# Side-chain replacements in a minibinder against the ISPsy18 transposase

The target was the ISPsy18 transposase from Gammaproteobacteria, possibly a single domain of it.

Target sequence: MRRFLLVSAFPEAARGTDIGAGFENYMRVKKGADVCLASSALDWVILRPGTLVDSAGSGQVRAGLAIPYGDIPRDDVAAFLAALVDQPEISRQIIELTEGTTPVELAIKALGTR

Starting binder sequence: LKIDPEKYPNPNDPNEIVVDLTEFSNYSPAERRDIIRQLAYVVVERFDKYPGGEAGMLYDKERDILTLVIREQ

Folding the sequences together gives this model.
Amino acid sequence: MRRFLLVSAFPEAARGTDIGAGFENYMRVKKGADVCLASSALDWVILRPGTLVDSAGSGQVRAGLAIPYGDIPRDDVAAFLAALVDQPEISRQIIELTEGTTPVELAIKALGTR
Amino acid sequence: LKIDPEKYPNPNDPNEIVVDLTEFSNYSPAERRDIIRQLAYVVVERFDKYPGGEAGMLYDKERDILTLVIREQ
């Protein structure tokens, strides 16, 4: 079994701002990669972090299929992505991820048991 | 183990970096966690740096290989 974890972007990222055609093309490319992977036979997971910030990671996140857009420290995204490697029950899902109040390990378990 | 993704360009695709770690299950649980965290951090940094590219991790359990895949646009 091959398990692929792709990092993508929130669909709401930069929507509602006038930043020009270059950014809209960037978002189109990211959406195309998600569609290609989701159509594959891989054991895939698509992680959509919010706005990446350089603050120290808290080890706590908010994760779900459709959550409010927000910030997240890079360290917490990396910790969440690392925890996904060993959780094969979380499969063929799109997970939105922001800073929050749930420890990474518990957020992962909640996704796997539901 | 220290992972430097700049040392692993794919000779068949210069916009892709592939880091293959064979026999991954032979590392201790603590070592595997540390390696996974290093690779995950690289994925996040490259995703932010190359917004038109792809960044991800692939684990092939049958071959016991953990692969970091980064494609720069």

All structures and binding outcomes described here were computed, and none was measured in an experiment.

## The loop after strand 2 and the face of helix 1

The first replacement, K61->M, altered a binder loop residue that only grazed target M1. The variant was predicted to bind about as well as the parent, meaning the best design so far, which stayed in place unless a variant surpassed it. The methionine packed against target M1 and formed a backbone hydrogen bond with it, while binder G53 lost its bond to target K30, perhaps offsetting the gain.

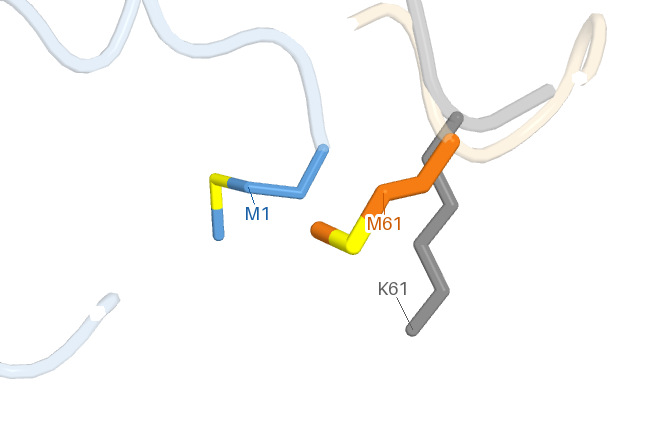
K61->M is shown beside target M1, with the old side chain gray, the new one orange and the target blue. These views use one predicted model apiece and draw its polar contacts as dashes; the discussion ignores those that don't recur across predictions.

R37->F changed a helix 1 residue that rested on target A79. The computed verdict on binding was neutral. The ring covered target A78, A79 and A82, but the wider nonpolar contact apparently offered little over arginine.

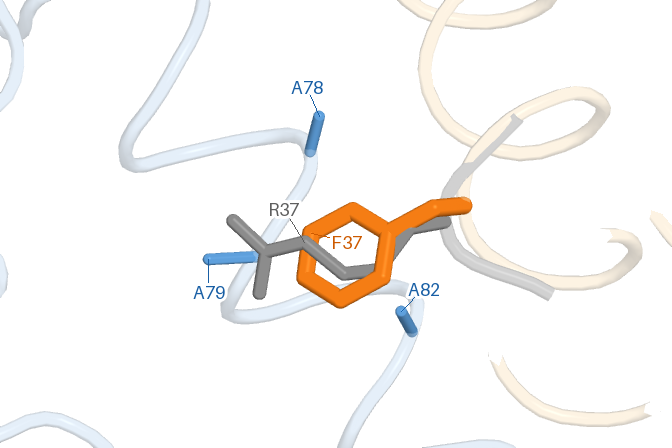
R37->F is shown with target A78, A79 and A82.

A40->P, F47->D and E62->F came together. In helix 1, A40 had touched target A78, L81 and A82, and F47 had touched target V7, S8 and A9; loop residue E62 had brushed target M1. The variant seemed, in prediction, to bind far less strongly than the parent. It could not be placed reliably. Proline may have disrupted the helix, although its effect was not isolated.

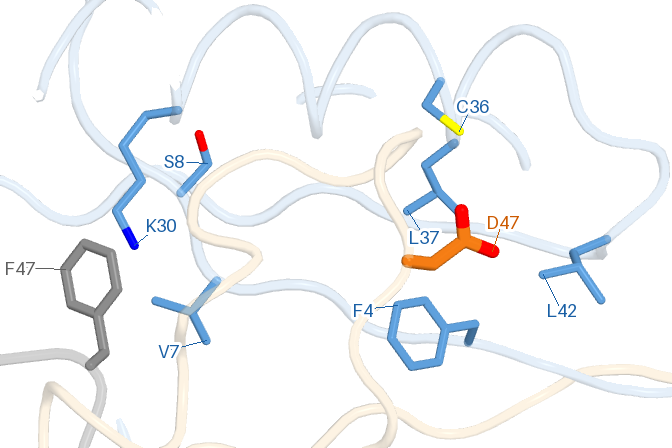
F47->D is shown among target residues including V7, S8 and K30.

K61->E reversed the charge of the binder lysine that skimmed target M1. Following this replacement, predicted binding was essentially unaltered. Glutamate made the same backbone bond to target M1 as methionine had, suggesting that side-chain identity mattered little here.

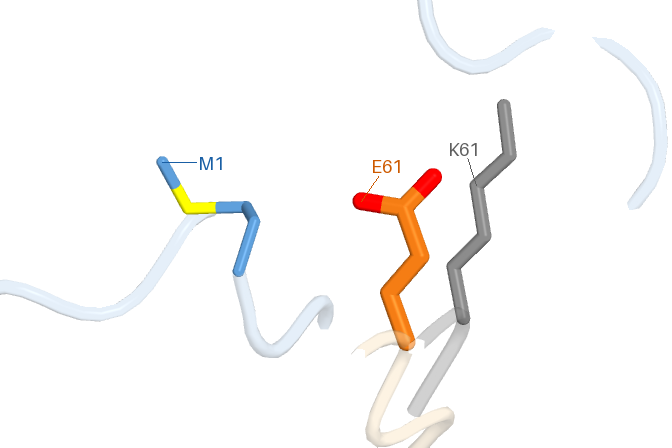
K61->E is shown beside target M1.

## Helix 1 and the paired strand

R37->K, A40->M and D48->N all lay in helix 1. R37 had contacted target A79, A40 had faced target A78, L81 and A82, and D48 had touched target L52 and formed a salt bridge with target R74. The variant was expected to bind less avidly than the parent. No dependable complex emerged; crowding at position 40 or loss of the salt bridge could have been responsible.

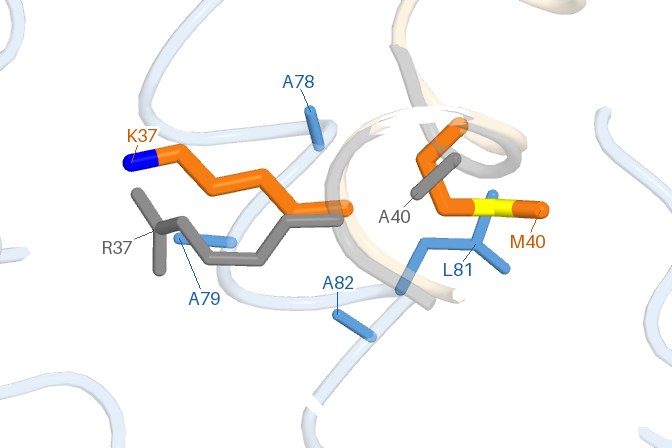
A40->M and R37->K are shown with target A78, A79, L81 and A82.

The next variant combined V44->A, E54->D and M57->D. Binder V44 had nestled among target L52, R74, V77 and A78. On strand 2, E54 had grazed target L6 and A33, while M57 had paired its backbone with target L5 and touched target L81. The predicted verdict was unfavorable. The binding mode was uncertain, plausibly because two hydrophobic side chains had been shortened or made charged.

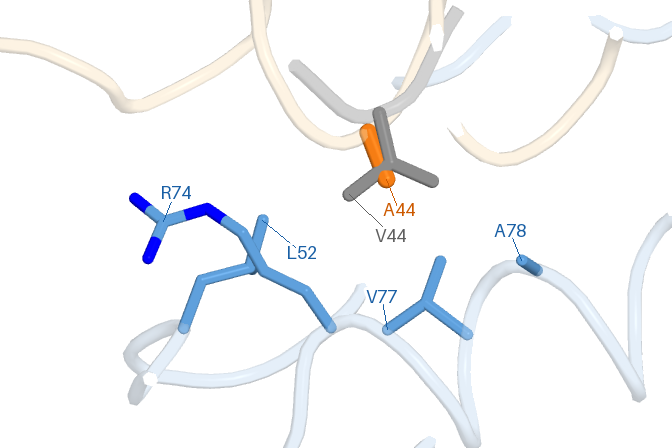
V44->A is shown with target L52, R74, V77 and A78.

G56->I added a side chain where strand 2 lightly touched target F4, L5 and L6. In the model, this variant appeared to bind less strongly than the parent. It had no well-defined placement, and the paired strands may have left too little room for isoleucine.

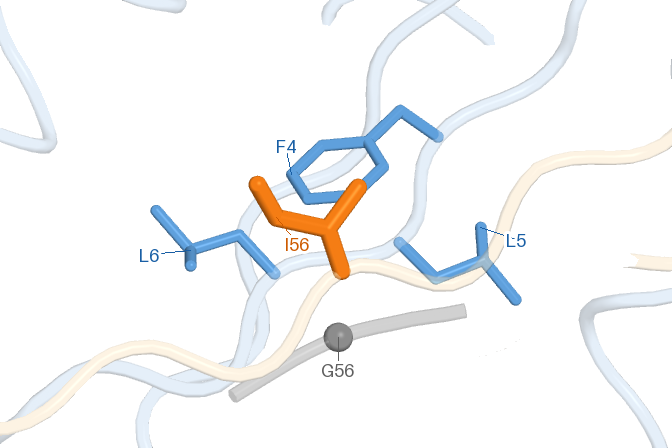
G56->I is shown against target F4, L5 and L6.

Y41->D, F47->L and E62->S replaced binder residues that had, respectively, touched target A78, covered target V7 through A9 and grazed target M1. Afterward, computed binding was about the same. The binder shifted: D41 scarcely reached target A78, L47 retained only target V7, and S62 had no stable partner. A new salt bridge from binder D60 to target R2 may have compensated.

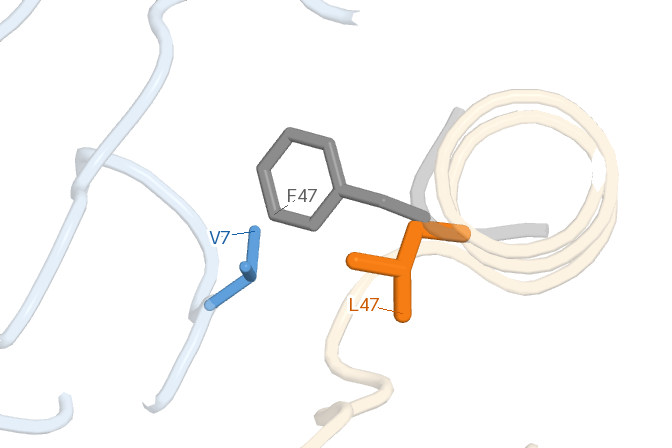
F47->L is shown beside target V7.

## Strand 2 along the target's N-terminus

D60->K reversed the charge of a strand residue that leaned on target R2. The variant was predicted to bind far more avidly than the parent, and it became the new parent. K60 sat near the likewise positive target R2, so local chemistry did not explain the gain. Farther away, binder R33 acquired contacts with target A82 and A83 and a salt bridge to target E105, while binder A40 and V43 lost some packing. The helix may have settled differently.

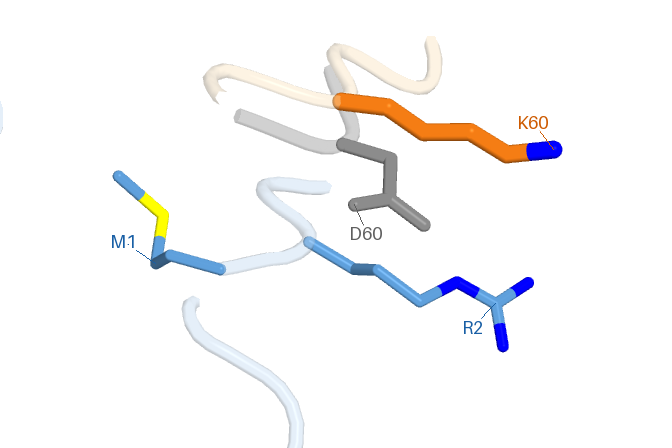
D60->K is shown with target M1 and R2.

G53->R, A55->K and Y59->I were made with K60 in place. The backbone of binder G53 had bonded to target K30, and those of A55 and Y59 to target V7 and R3; Y59 had also touched target V85. The modelled verdict was unfavorable. Both strand bonds survived, I59 packed against target R3, L5 and V85, and R53 met target V29 instead of K30. Losing the flexible loop glycine was one possible cost.

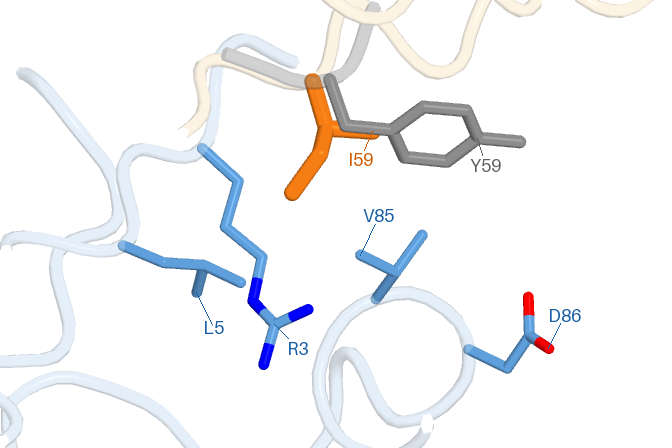
Y59->I is shown with target R3, L5, V85 and D86.

## Along helix 1 and its neighboring strand

R33->N shortened the binder arginine that lay on target A82 and A83 and paired with target E105. The variant seemed, by computation, to bind about as strongly as the parent. Asparagine only brushed target A82, while binder K61 gained a salt bridge to target D86. The E105 pairing appeared dispensable.

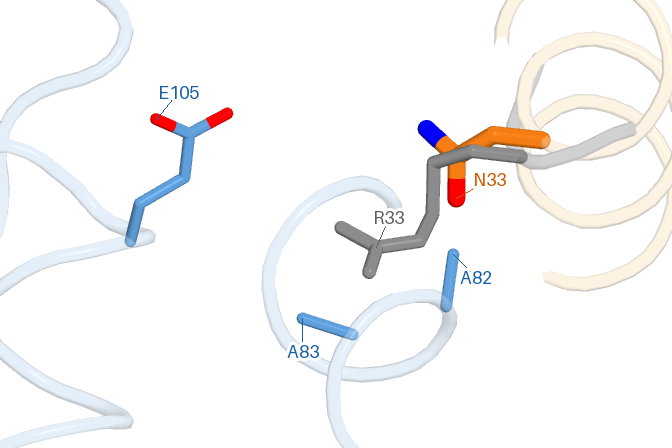
R33->N is shown with target A82, A83 and E105.

R33->E, V44->I and L58->V followed. R33 had engaged target A82, A83 and E105, V44 had met target L52, R74 and V77, and L58 had rested on target R2 and F4. With these replacements, predicted binding was greatly reduced. No trustworthy arrangement was found. Repulsion from target E105, crowding at position 44 and poorer strand packing were all possible causes.

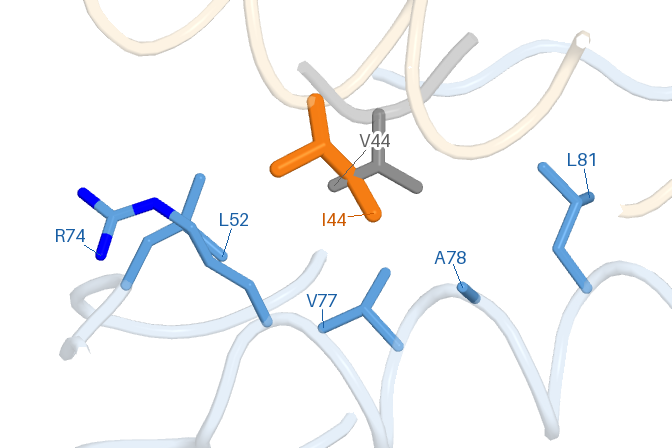
V44->I is shown among target L52, R74, V77, A78 and L81.

R33->V put a small branched residue where arginine had reached target A82, A83 and E105. The variant was expected to bind much as the parent did. Valine hardly touched target A82, again suggesting that the arginine's contacts were optional.

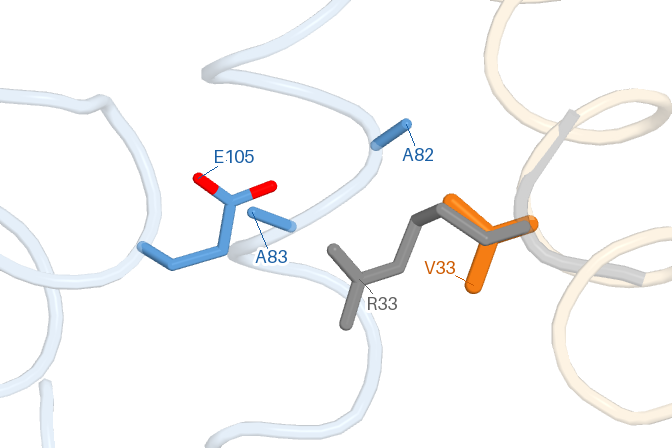
R33->V is shown with target A82, A83 and E105.

R33->W was then joined by F47->I and Y59->E. Besides R33's contacts with target A82, A83 and E105, F47 had covered target V7, S8 and L52, and Y59 had bonded to target R3 and touched target V85. The computed verdict was strongly unfavorable. The binder moved, with W33 on target A79 and A82, I47 on target V7 and L52, and E59 without a lasting contact. The backbone bonds to target R3, L5 and V7 all disappeared, making lost strand pairing a likely cause.

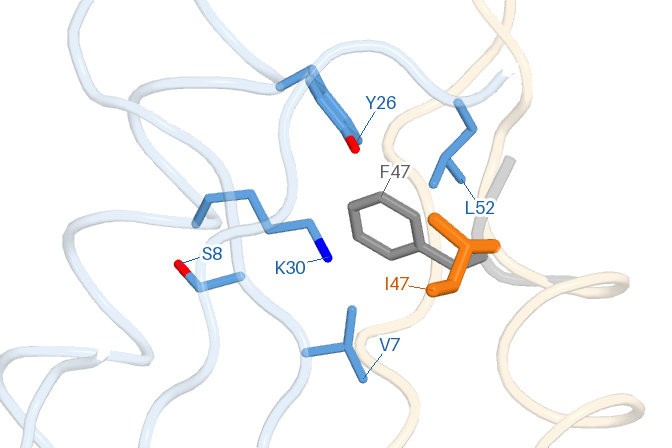
F47->I is shown with target V7, S8, Y26, K30 and L52.

I36->M, P51->Q and K61->M changed a helix residue lying on target A82 and V85, a loop proline against target Y26, and the lysine now bonded to target M1. The variant appeared, in prediction, to bind less strongly than the parent. Both methionines kept their predecessors' contacts, but Q51 let go of target Y26. Since K61->M had earlier been neutral, the other replacements were likelier causes.

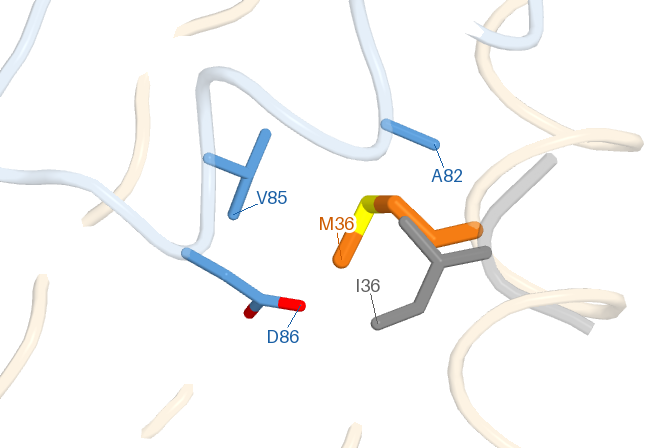
I36->M is shown with target A82, V85 and D86.

G56->W returned to the strand glycine that skirted target F4, L5 and L6. Following it, modelled binding was sharply reduced. Tryptophan packed against target F4 and Y26, while binder R33 lost its contacts. Those had seemed dispensable, so the more probable problem, as with isoleucine, was bulk disturbing the fit.

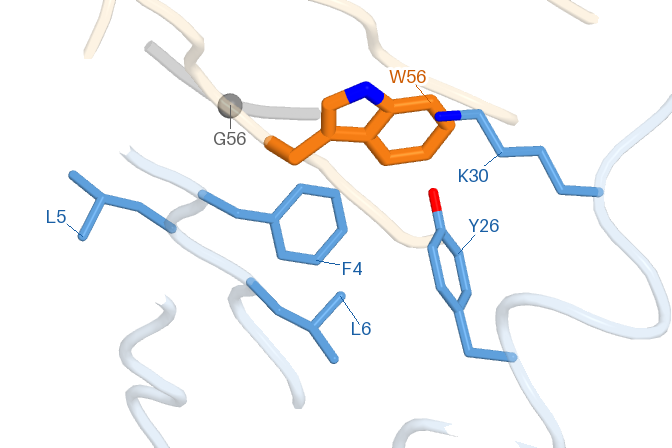
G56->W is shown with target F4, L5, L6, Y26 and K30.

R33->A trimmed away most of the side chain that had met target A82, A83 and E105. The variant was predicted to bind about as well as the parent. Alanine made no persistent contact, while binder A40, V43 and V44 gained packing on the target helix. As with asparagine and valine, the interface apparently absorbed the loss.

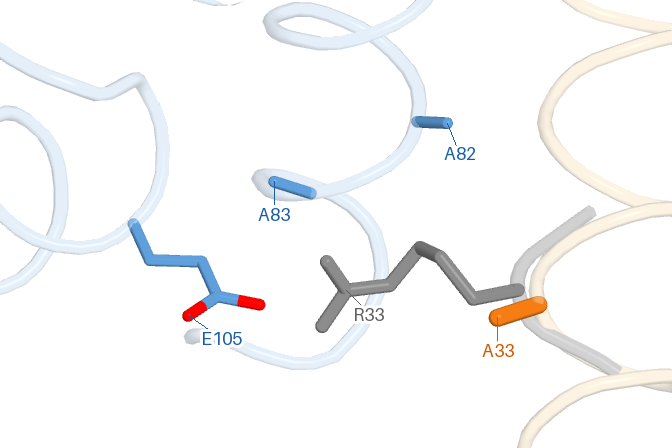
R33->A is shown with target A82, A83 and E105.

E45->D, F47->K and D48->A remodelled the end of helix 1. E45 had lacked a stable partner, F47 had covered target V7, S8 and L52, and D48 had touched target L52 and paired with target R74. The predicted verdict was favorable, and all three replacements were kept. D45 took over the salt bridge to target R74, A48 packed against target L52 and R74, and K47 lay along target V7 and S8. Moving the acid about one helical turn may have improved the pairing, but no replacement was tested alone.

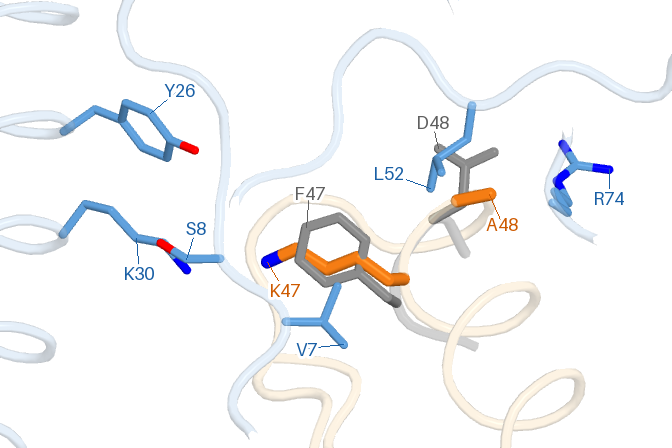
F47->K and D48->A are shown with target residues including V7, S8, L52 and R74.

## The interface as a whole

The best design overall carried E45->D, F47->K, D48->A and D60->K. It was predicted to bind far better than the starting design, through a confidently modelled interface.

Final binder sequence: LKIDPEKYPNPNDPNEIVVDLTEFSNYSPAERRDIIRQLAYVVVDRKAKYPGGEAGMLYKKERDILTLVIREQ

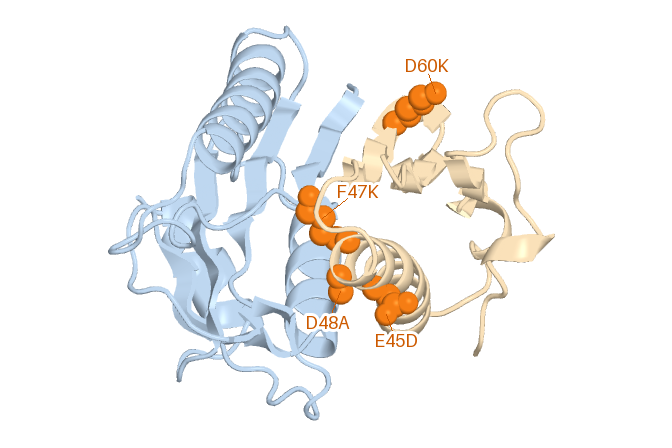
The final complex is shown with the target pale blue, the binder pale orange and the side chains that differ from the start as orange spheres.

The predictions favored a binder that paired a strand with the target's N-terminal strand and laid a helix against the adjacent target helix. The backbones of binder A55, M57 and Y59 bonded to target V7, L5 and R3, with large, mostly nonpolar side chains at positions 57 through 59 and glycine at 56. Lysine was strongly preferred to aspartate at binder position 60, for reasons its own contacts left unclear.

On the helix, the favored designs kept nonpolar I36, small A40 and compact V44 against the target patch formed by L52, V77, A78, L81, A82 and V85. They also offered an acid to target R74, best as D45 accompanied by K47 and A48. Binder positions 33, 37 and 61 tolerated every single replacement tried. The predictions argued most directly against bulk at position 56. Less certainly, because the replacements came in groups, they also disfavored proline or a large residue at 40, resizing V44, replacing G53 or P51, and acids at 57 or 59.